Researcher: How does a small helical binder cover a surface where oily side chains sit among serines and charged groups, without burying the polar ones unpaired? That is the problem at this site on Colicin-D.

The target sequence is: MSMDLINLARRFSNSVVSAEAFADTYIAQWSNERDTDRLKHDETNISECASSIFVLADSFNPDANRRESELDEKHLKLEVQSTLRKFNLD

The starting minibinder, of 66 residues, is: VERRRERWLAQGPSEEERERFGRARARRALRNLSSELALLIARRYYEALYGPDEGGFQDWLRELRA

Predicted complex (target, then binder):
Amino acid sequence: MSMDLINLARRFSNSVVSAEAFADTYIAQWSNERDTDRLKHDETNISECASSIFVLADSFNPDANRRESELDEKHLKLEVQSTLRKFNLD
Amino acid sequence: VERRRERWLAQGPSEEERERFGRARARRALRNLSSELALLIARRYYEALYGPDEGGFQDWLRELRA
């Protein structure tokens, strides 16, 4: 469940999927798991990592007119890679 | 741009649930991301909930960090 989200983030980190596909898929999957209360059954480390990456995906904007609080593909990838490393899930 | 922000706002059925969701996400950013990025993201969630003209972000931020 949340490991599916972590594996999606790993694939994005390794450039297997585009940032737009990653963000859209991640947000949809995370929202589904939240609606069914499945996120609270995961280990704390995995849950915190997945939730932190959600915030990053939620901050992705592919358009050039993005706000300072929003990430382009390059910065999204760097933040996802850093987050995975921080939680030892890379 | 506004489509992604509106998407998470539409996830909750009530104003109270949207507020709870936004607070939780802002708290997550403040805890786990770099300080500069975390503050920018937290302000974005605050403004999505309360509008850019609301003077209360610093108090809101203080509450989240409690």

Modeller: Every structure and outcome here is a prediction, with no experiment behind it. Each step mutates the incumbent, the best design so far, and is compared with it.

Researcher: The first step puts lysine in place of Phe21, methionine in place of Ile41 and glutamate in place of Tyr45. What happens?

Modeller: Phe21, in the binder's second helix, rests on target Arg34. In the third helix, Ile41 touches target Val55 and Tyr45 hydrogen bonds to target Asp58. Computed binding goes down sharply, and no reliable pose emerges. Placing like charges near Arg34 and Asp58 may be responsible, but the mutations cannot be separated.

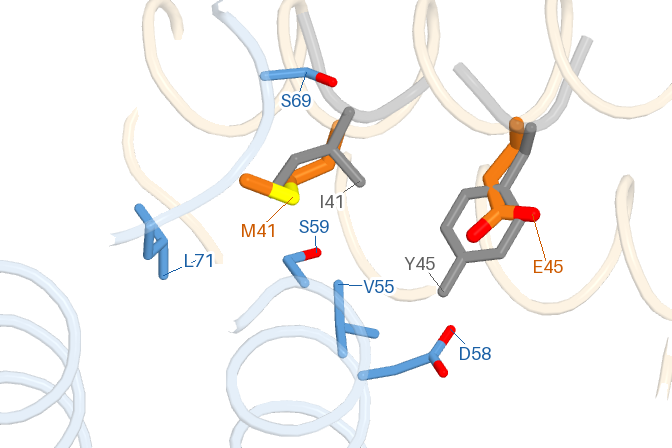
Methionine in place of Ile41 and glutamate in place of Tyr45 near target Val55 and Asp58, with old side chains gray, new ones orange and target residues blue. In every panel, a dashed line is a polar contact in that particular model; the discussion ignores those that don't recur across predictions.

Researcher: And lysine in place of Arg25?

Modeller: This second-helix arginine lies across target Trp30, Phe54 and Val55. The mutation is predicted to be tolerated, without displacing the incumbent. Lysine covers the same patch, probably because both residues offer a hydrocarbon stalk.

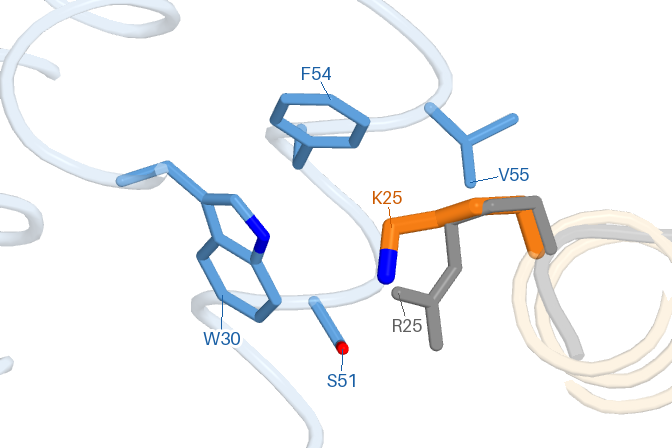
Lysine in place of Arg25, beside target Trp30, Phe54 and Val55.

Researcher: What about glutamine in place of Arg28, glycine in place of Ile41 and threonine in place of Arg44?

Modeller: Arg28, in the second helix, meets target Glu48, Ser51, Ser52 and Val55. Ile41 also touches Val55, and Arg44, a turn beyond it, hydrogen bonds to target Ser59. The variant comes out far behind in the prediction, with no dependable placement. Glycine may loosen the helix and threonine may lack reach, though neither is tested alone.

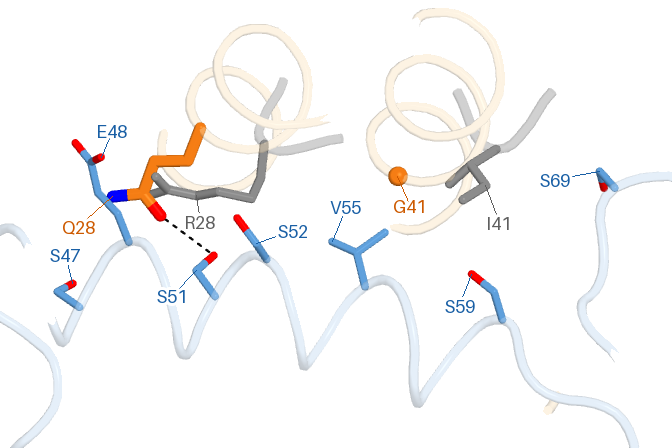
Glutamine in place of Arg28 and glycine in place of Ile41, near target Glu48, Ser52 and Val55.

Researcher: Take glutamine in place of Ala29, proline in place of Leu40 and phenylalanine in place of Arg44.

Modeller: Ala29 grazes target Val55, Leu40 leans on target Glu68 and Ser69, and Arg44 bonds to target Ser59. The combination is predicted to be severely damaging, and its pose is uncertain. Proline inside the third helix is a plausible cause, since it cannot donate a backbone hydrogen bond, but the others may contribute.

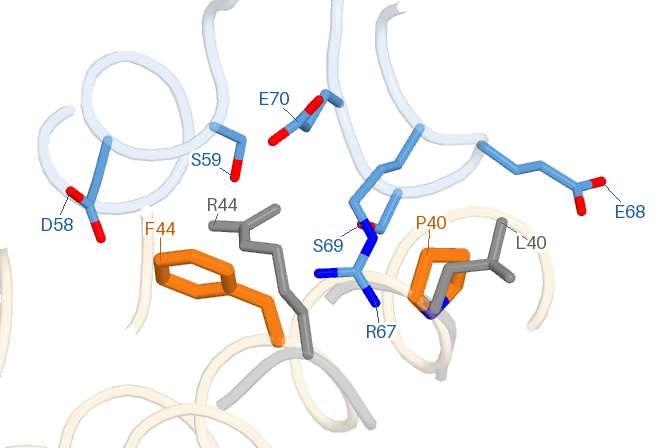
Phenylalanine in place of Arg44 and proline in place of Leu40, overlaid on the earlier pose near target Ser59, Glu68 and Ser69.

Researcher: How does valine in place of Arg28 fare?

Modeller: The arginine spreads over target Glu48, Ser51, Ser52 and Val55. Computed binding goes up greatly, and this becomes the incumbent. Valine keeps the serines and Val55 but leaves Glu48. Elsewhere, binder Arg44 gains a hydrogen bond to the backbone of target Asp58, while binder Arg4 eases off target Phe60. A compact residue probably fits this spot better, letting the helices settle.

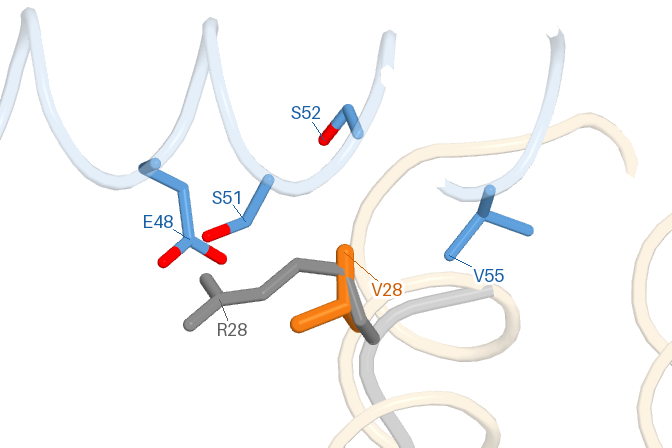
Valine in place of Arg28, among target Glu48, Ser51, Ser52 and Val55.

Researcher: With Val28 carried forward, what does methionine in place of Asn32 do?

Modeller: Asn32 ends the second helix, hydrogen bonding to target Glu48 and Ser52 and touching target Phe87, while its backbone bonds to target Lys86. Methionine comes out far behind in the prediction. It keeps those neighbours and the backbone bond but forfeits the side-chain bonds. Binder Arg31 also loses its salt bridge to Glu48, and Arg44 its new backbone bond. Covering polar groups without pairing them is the likely cost.

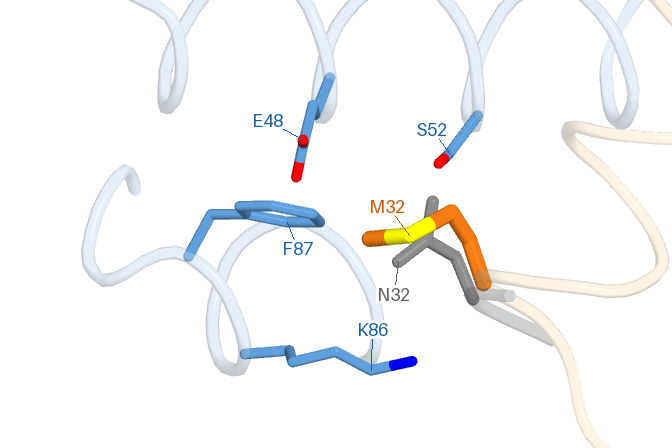
Methionine in place of Asn32, with target Glu48, Ser52, Lys86 and Phe87.

Researcher: And leucine in place of Val1?

Modeller: At the binder's amino terminus, valine touches target Glu70. Computed binding stays about level. Leucine finds no lasting contact, suggesting that this touch is worth little.

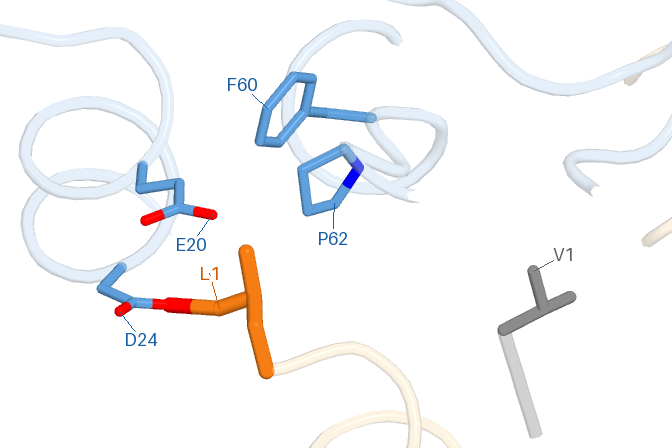
Leucine in place of Val1, with the old binder overlaid on the new pose near target Asp24, Phe60 and Pro62.

Researcher: What about asparagine in place of Val28?

Modeller: Valine sits against target Ser51, Ser52 and Val55. Asparagine is predicted to be tolerated, though the incumbent keeps valine. It meets the same residues, while binder Asn32 trades its Ser52 hydrogen bond for simple contact and leaves target Phe87. Small size seems to matter more at position 28 than oiliness.

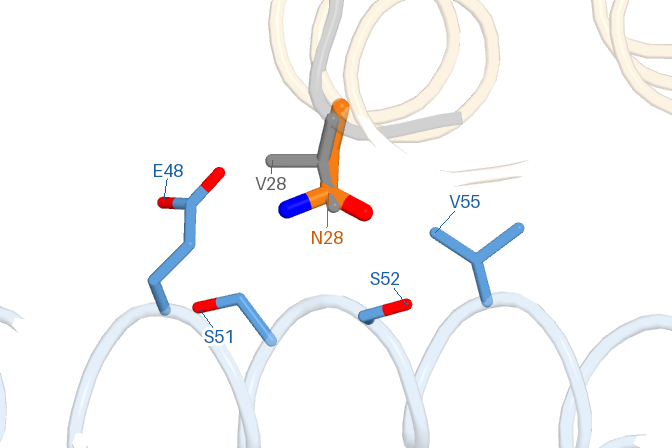
Asparagine in place of Val28, facing target Ser51, Ser52 and Val55.

Researcher: And asparagine in place of Arg44?

Modeller: Arg44 now hydrogen bonds to target Ser59 and the backbones of target Asp58 and Ser69, but sits near the like charge of target Arg67. Computed binding hardly moves. Asparagine bonds only to Ser69, neighbouring contacts rearrange, and binder Glu47 gains a salt bridge with Arg67. Better charge pairing may offset the lost bonds.

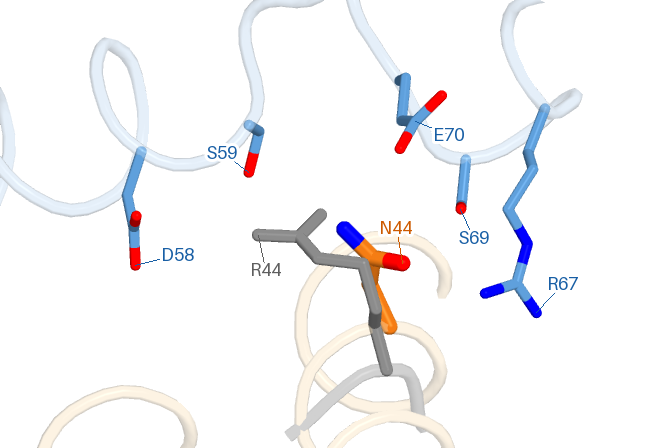
Asparagine in place of Arg44, near target Asp58, Ser59, Arg67 and Ser69.

Researcher: What follows from phenylalanine in place of Arg25?

Modeller: The arginine still covers target Trp30, Phe54 and Val55. The variant comes out roughly even in the prediction. The ring takes over that patch, with some shuffling around it: binder Trp8 reaches Phe54 as binder Phe21 leaves it. Since arginine, lysine and phenylalanine all serve, nonpolar surface probably counts here more than charge.

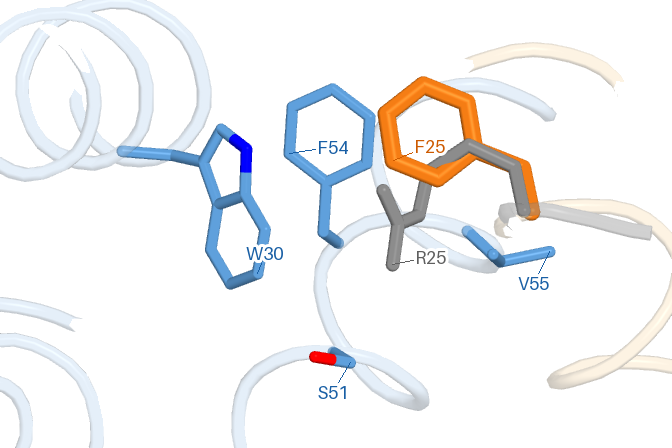
Phenylalanine in place of Arg25, against target Trp30, Phe54 and Val55.

Researcher: Consider tyrosine in place of Asn32, tryptophan in place of Arg44 and glutamate in place of Tyr45.

Modeller: All three originals hydrogen bond to the target: Asn32 to Glu48 and Ser52, Arg44 around Ser59, and Tyr45 to Asp58. The set is predicted to be damaging, and the pose shifts. Tyr32 bonds to Glu48 but not Ser52, Trp44 rests on target Arg67, and Glu45 has no stable partner. Lost hydrogen bonds and repulsion from Asp58 are plausible causes, with no single mutation isolated.

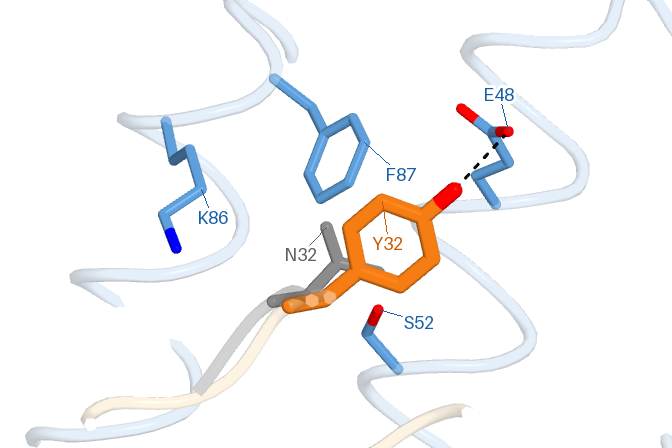
Tyrosine in place of Asn32, beside target Glu48, Ser52, Lys86 and Phe87.

Researcher: What about proline in place of Arg4?

Modeller: In the incumbent, this first-helix arginine only brushes target Asp58 and Phe60. Proline is predicted to be tolerated, with no gain. It nestles against target Asp24 and Ile27. A helix's first turn generally accommodates proline better than its middle, which may apply here.

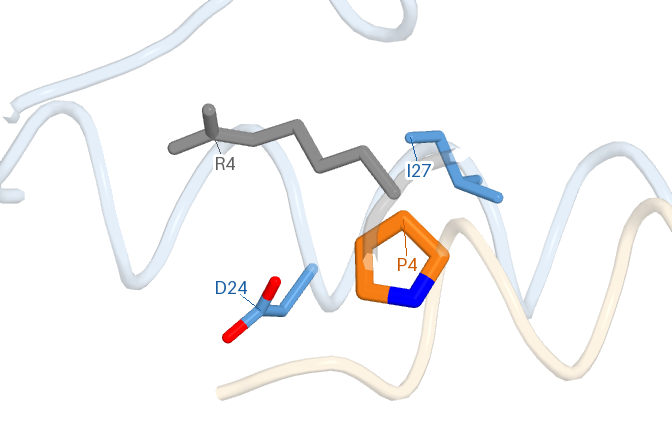
Proline in place of Arg4, with the old binder overlaid on the new pose near target Asp24 and Ile27.

Researcher: And glycine in place of Arg4?

Modeller: Starting from those same faint contacts, computed binding is essentially unchanged. Glycine skims target Ile27 and Asp58, and binder Arg44 loses its bond to the Asp58 backbone. The Arg4 side chain apparently contributes little.

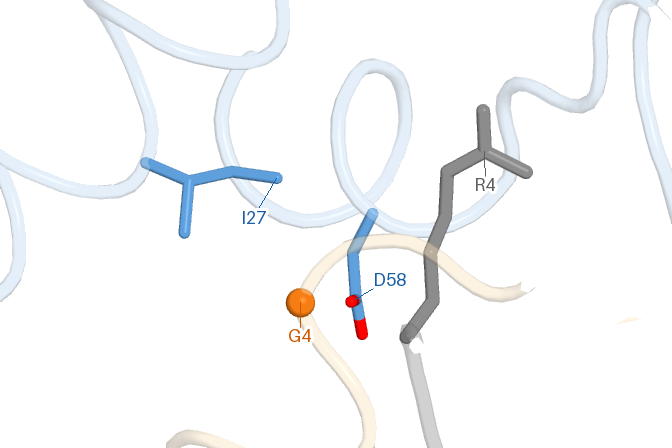
Glycine in place of Arg4, with the old binder overlaid on the new pose near target Ile27 and Asp58.

Researcher: What does lysine in place of Glu17 do?

Modeller: Glu17, in the second helix, has no persistent target contact. The charge reversal is predicted to be neutral. Lysine finds no partner either, presumably being too distant, although binder Arg44 loses its bond to the backbone of target Ser69.

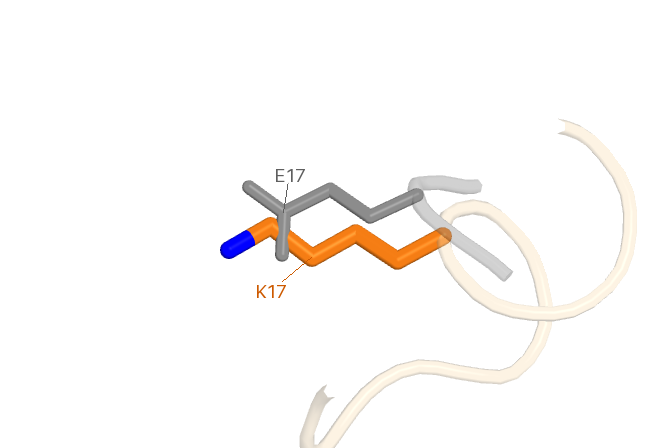
Lysine in place of Glu17, with no target residue close enough to draw.

Researcher: And lysine in place of Arg43?

Modeller: This third-helix arginine has no regular partner on the target. The variant comes out neither ahead nor behind in the prediction. Lysine also stays clear, so a conservative swap here probably matters little. Binder Glu2 approaches the like charge of target Glu70 without evident cost.

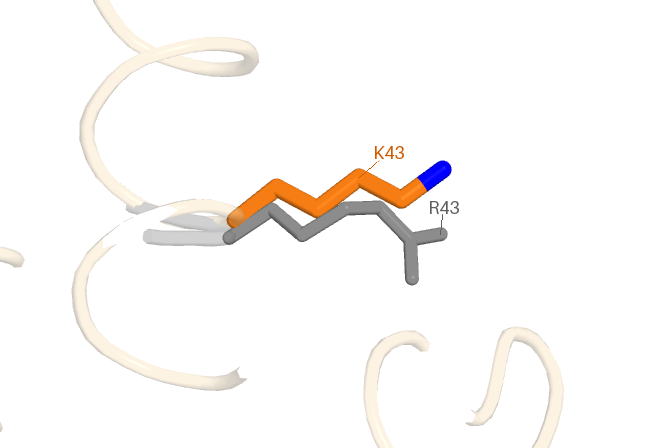
Lysine in place of Arg43, with no target residue within drawing range.

Researcher: How about serine in place of Val1?

Modeller: Valine rests on target Glu70. Serine is predicted to be advantageous and joins Val28 in the incumbent. It only grazes target Asn61, while binder Glu47 gains a salt bridge to target Arg67. Given leucine's neutral result, a polar terminus may suit better, but serine's own contacts do not explain the gain.

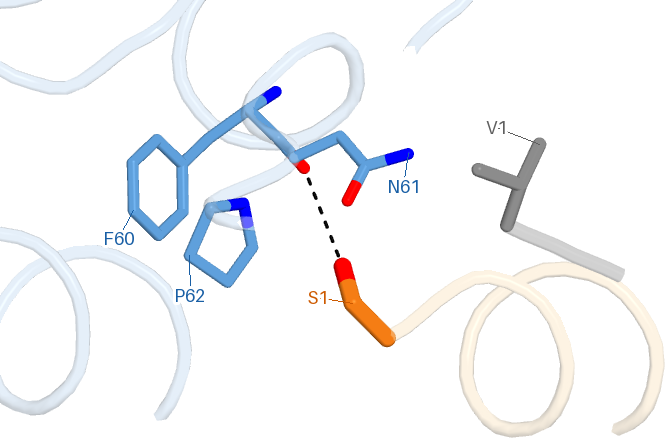
Serine in place of Val1, with the old binder overlaid on the new pose near target Phe60, Asn61 and Pro62.

Researcher: And alanine in place of Glu2?

Modeller: Glu2, in the terminal loop, lightly touches target Arg67. Computed binding holds steady, so the incumbent stands. Alanine makes no lasting contact, and the bridge from binder Glu47 to Arg67 disappears, suggesting that it is dispensable.

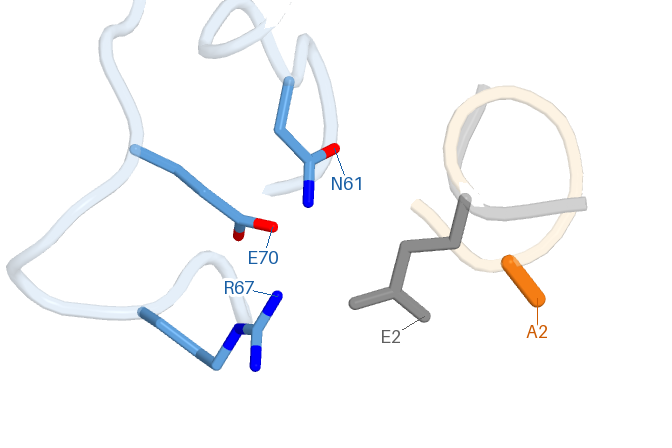
Alanine in place of Glu2, near target Asn61, Arg67 and Glu70.

Researcher: What about glutamine in place of Ser1, tyrosine in place of Arg4 and phenylalanine in place of Arg5?

Modeller: Ser1 brushes target Asn61, and in this incumbent Arg4 and Arg5 form salt bridges with target Asp24 and Glu70, respectively. The variant comes out ahead in the prediction and becomes the incumbent. Tyr4 lies against target Ile27, Ser31 and Phe54 and hydrogen bonds to Ser31. The backbones of Tyr4 and Phe5 bond to target Asp58, while Gln1 scarcely touches the target. Binder Arg3 now meets Asp58 and Asn61 and bonds to the backbone of target Phe60. Closer seating of this segment may outweigh the lost salt bridges, including that of binder Glu47, but the credit belongs to the mutations jointly.

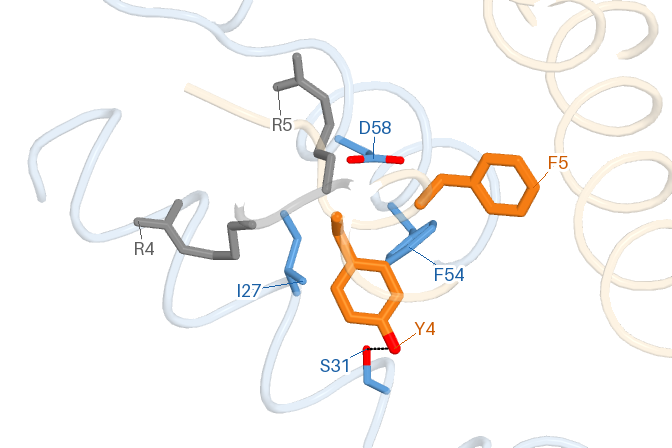
Tyrosine in place of Arg4 and phenylalanine in place of Arg5, with the old binder overlaid on the new pose near target Ile27, Ser31, Phe54 and Asp58.

Researcher: Which design is best overall?

Modeller: That one, carrying Gln1, Tyr4, Phe5 and Val28. It comes out far ahead of the start in the prediction, with a confidently modelled interface.

Its sequence is: QERYFERWLAQGPSEEERERFGRARARVALRNLSSELALLIARRYYEALYGPDEGGFQDWLRELRA

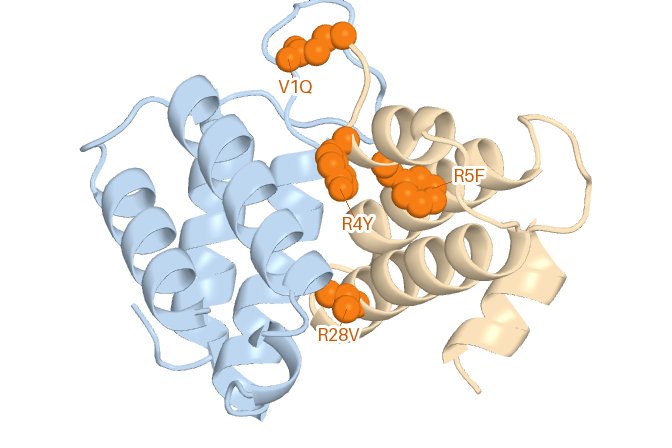
The final complex, with the target pale blue, the binder pale orange and side chains that differ from the start as orange spheres.

Researcher: So what does this target want from a binder?

Modeller: The predictions favor a compact residue at binder position 28, valine or asparagine, against target Ser51, Ser52 and Val55, and asparagine at 32 to pair with target Glu48 and Ser52. They favor nonpolar surface at 25, whether stalk or ring, alongside Phe21 over target Trp30 and Phe54. At the amino terminus they favor a polar first residue and, as a set, Gln1, Tyr4 and Phe5, with backbone bonding to target Asp58.

The binder's third helix supplies packing through Leu37, Leu40 and Ile41 and hydrogen bonds through Arg44 and Tyr45. Of these, only position 44 is varied alone, and it accepts asparagine.

The predictions argue against arginine at 28 and methionine at 32. They also caution against proline at 40, glycine at 41, lysine at 21 and glutamate at 45, though that evidence comes only from combined mutations.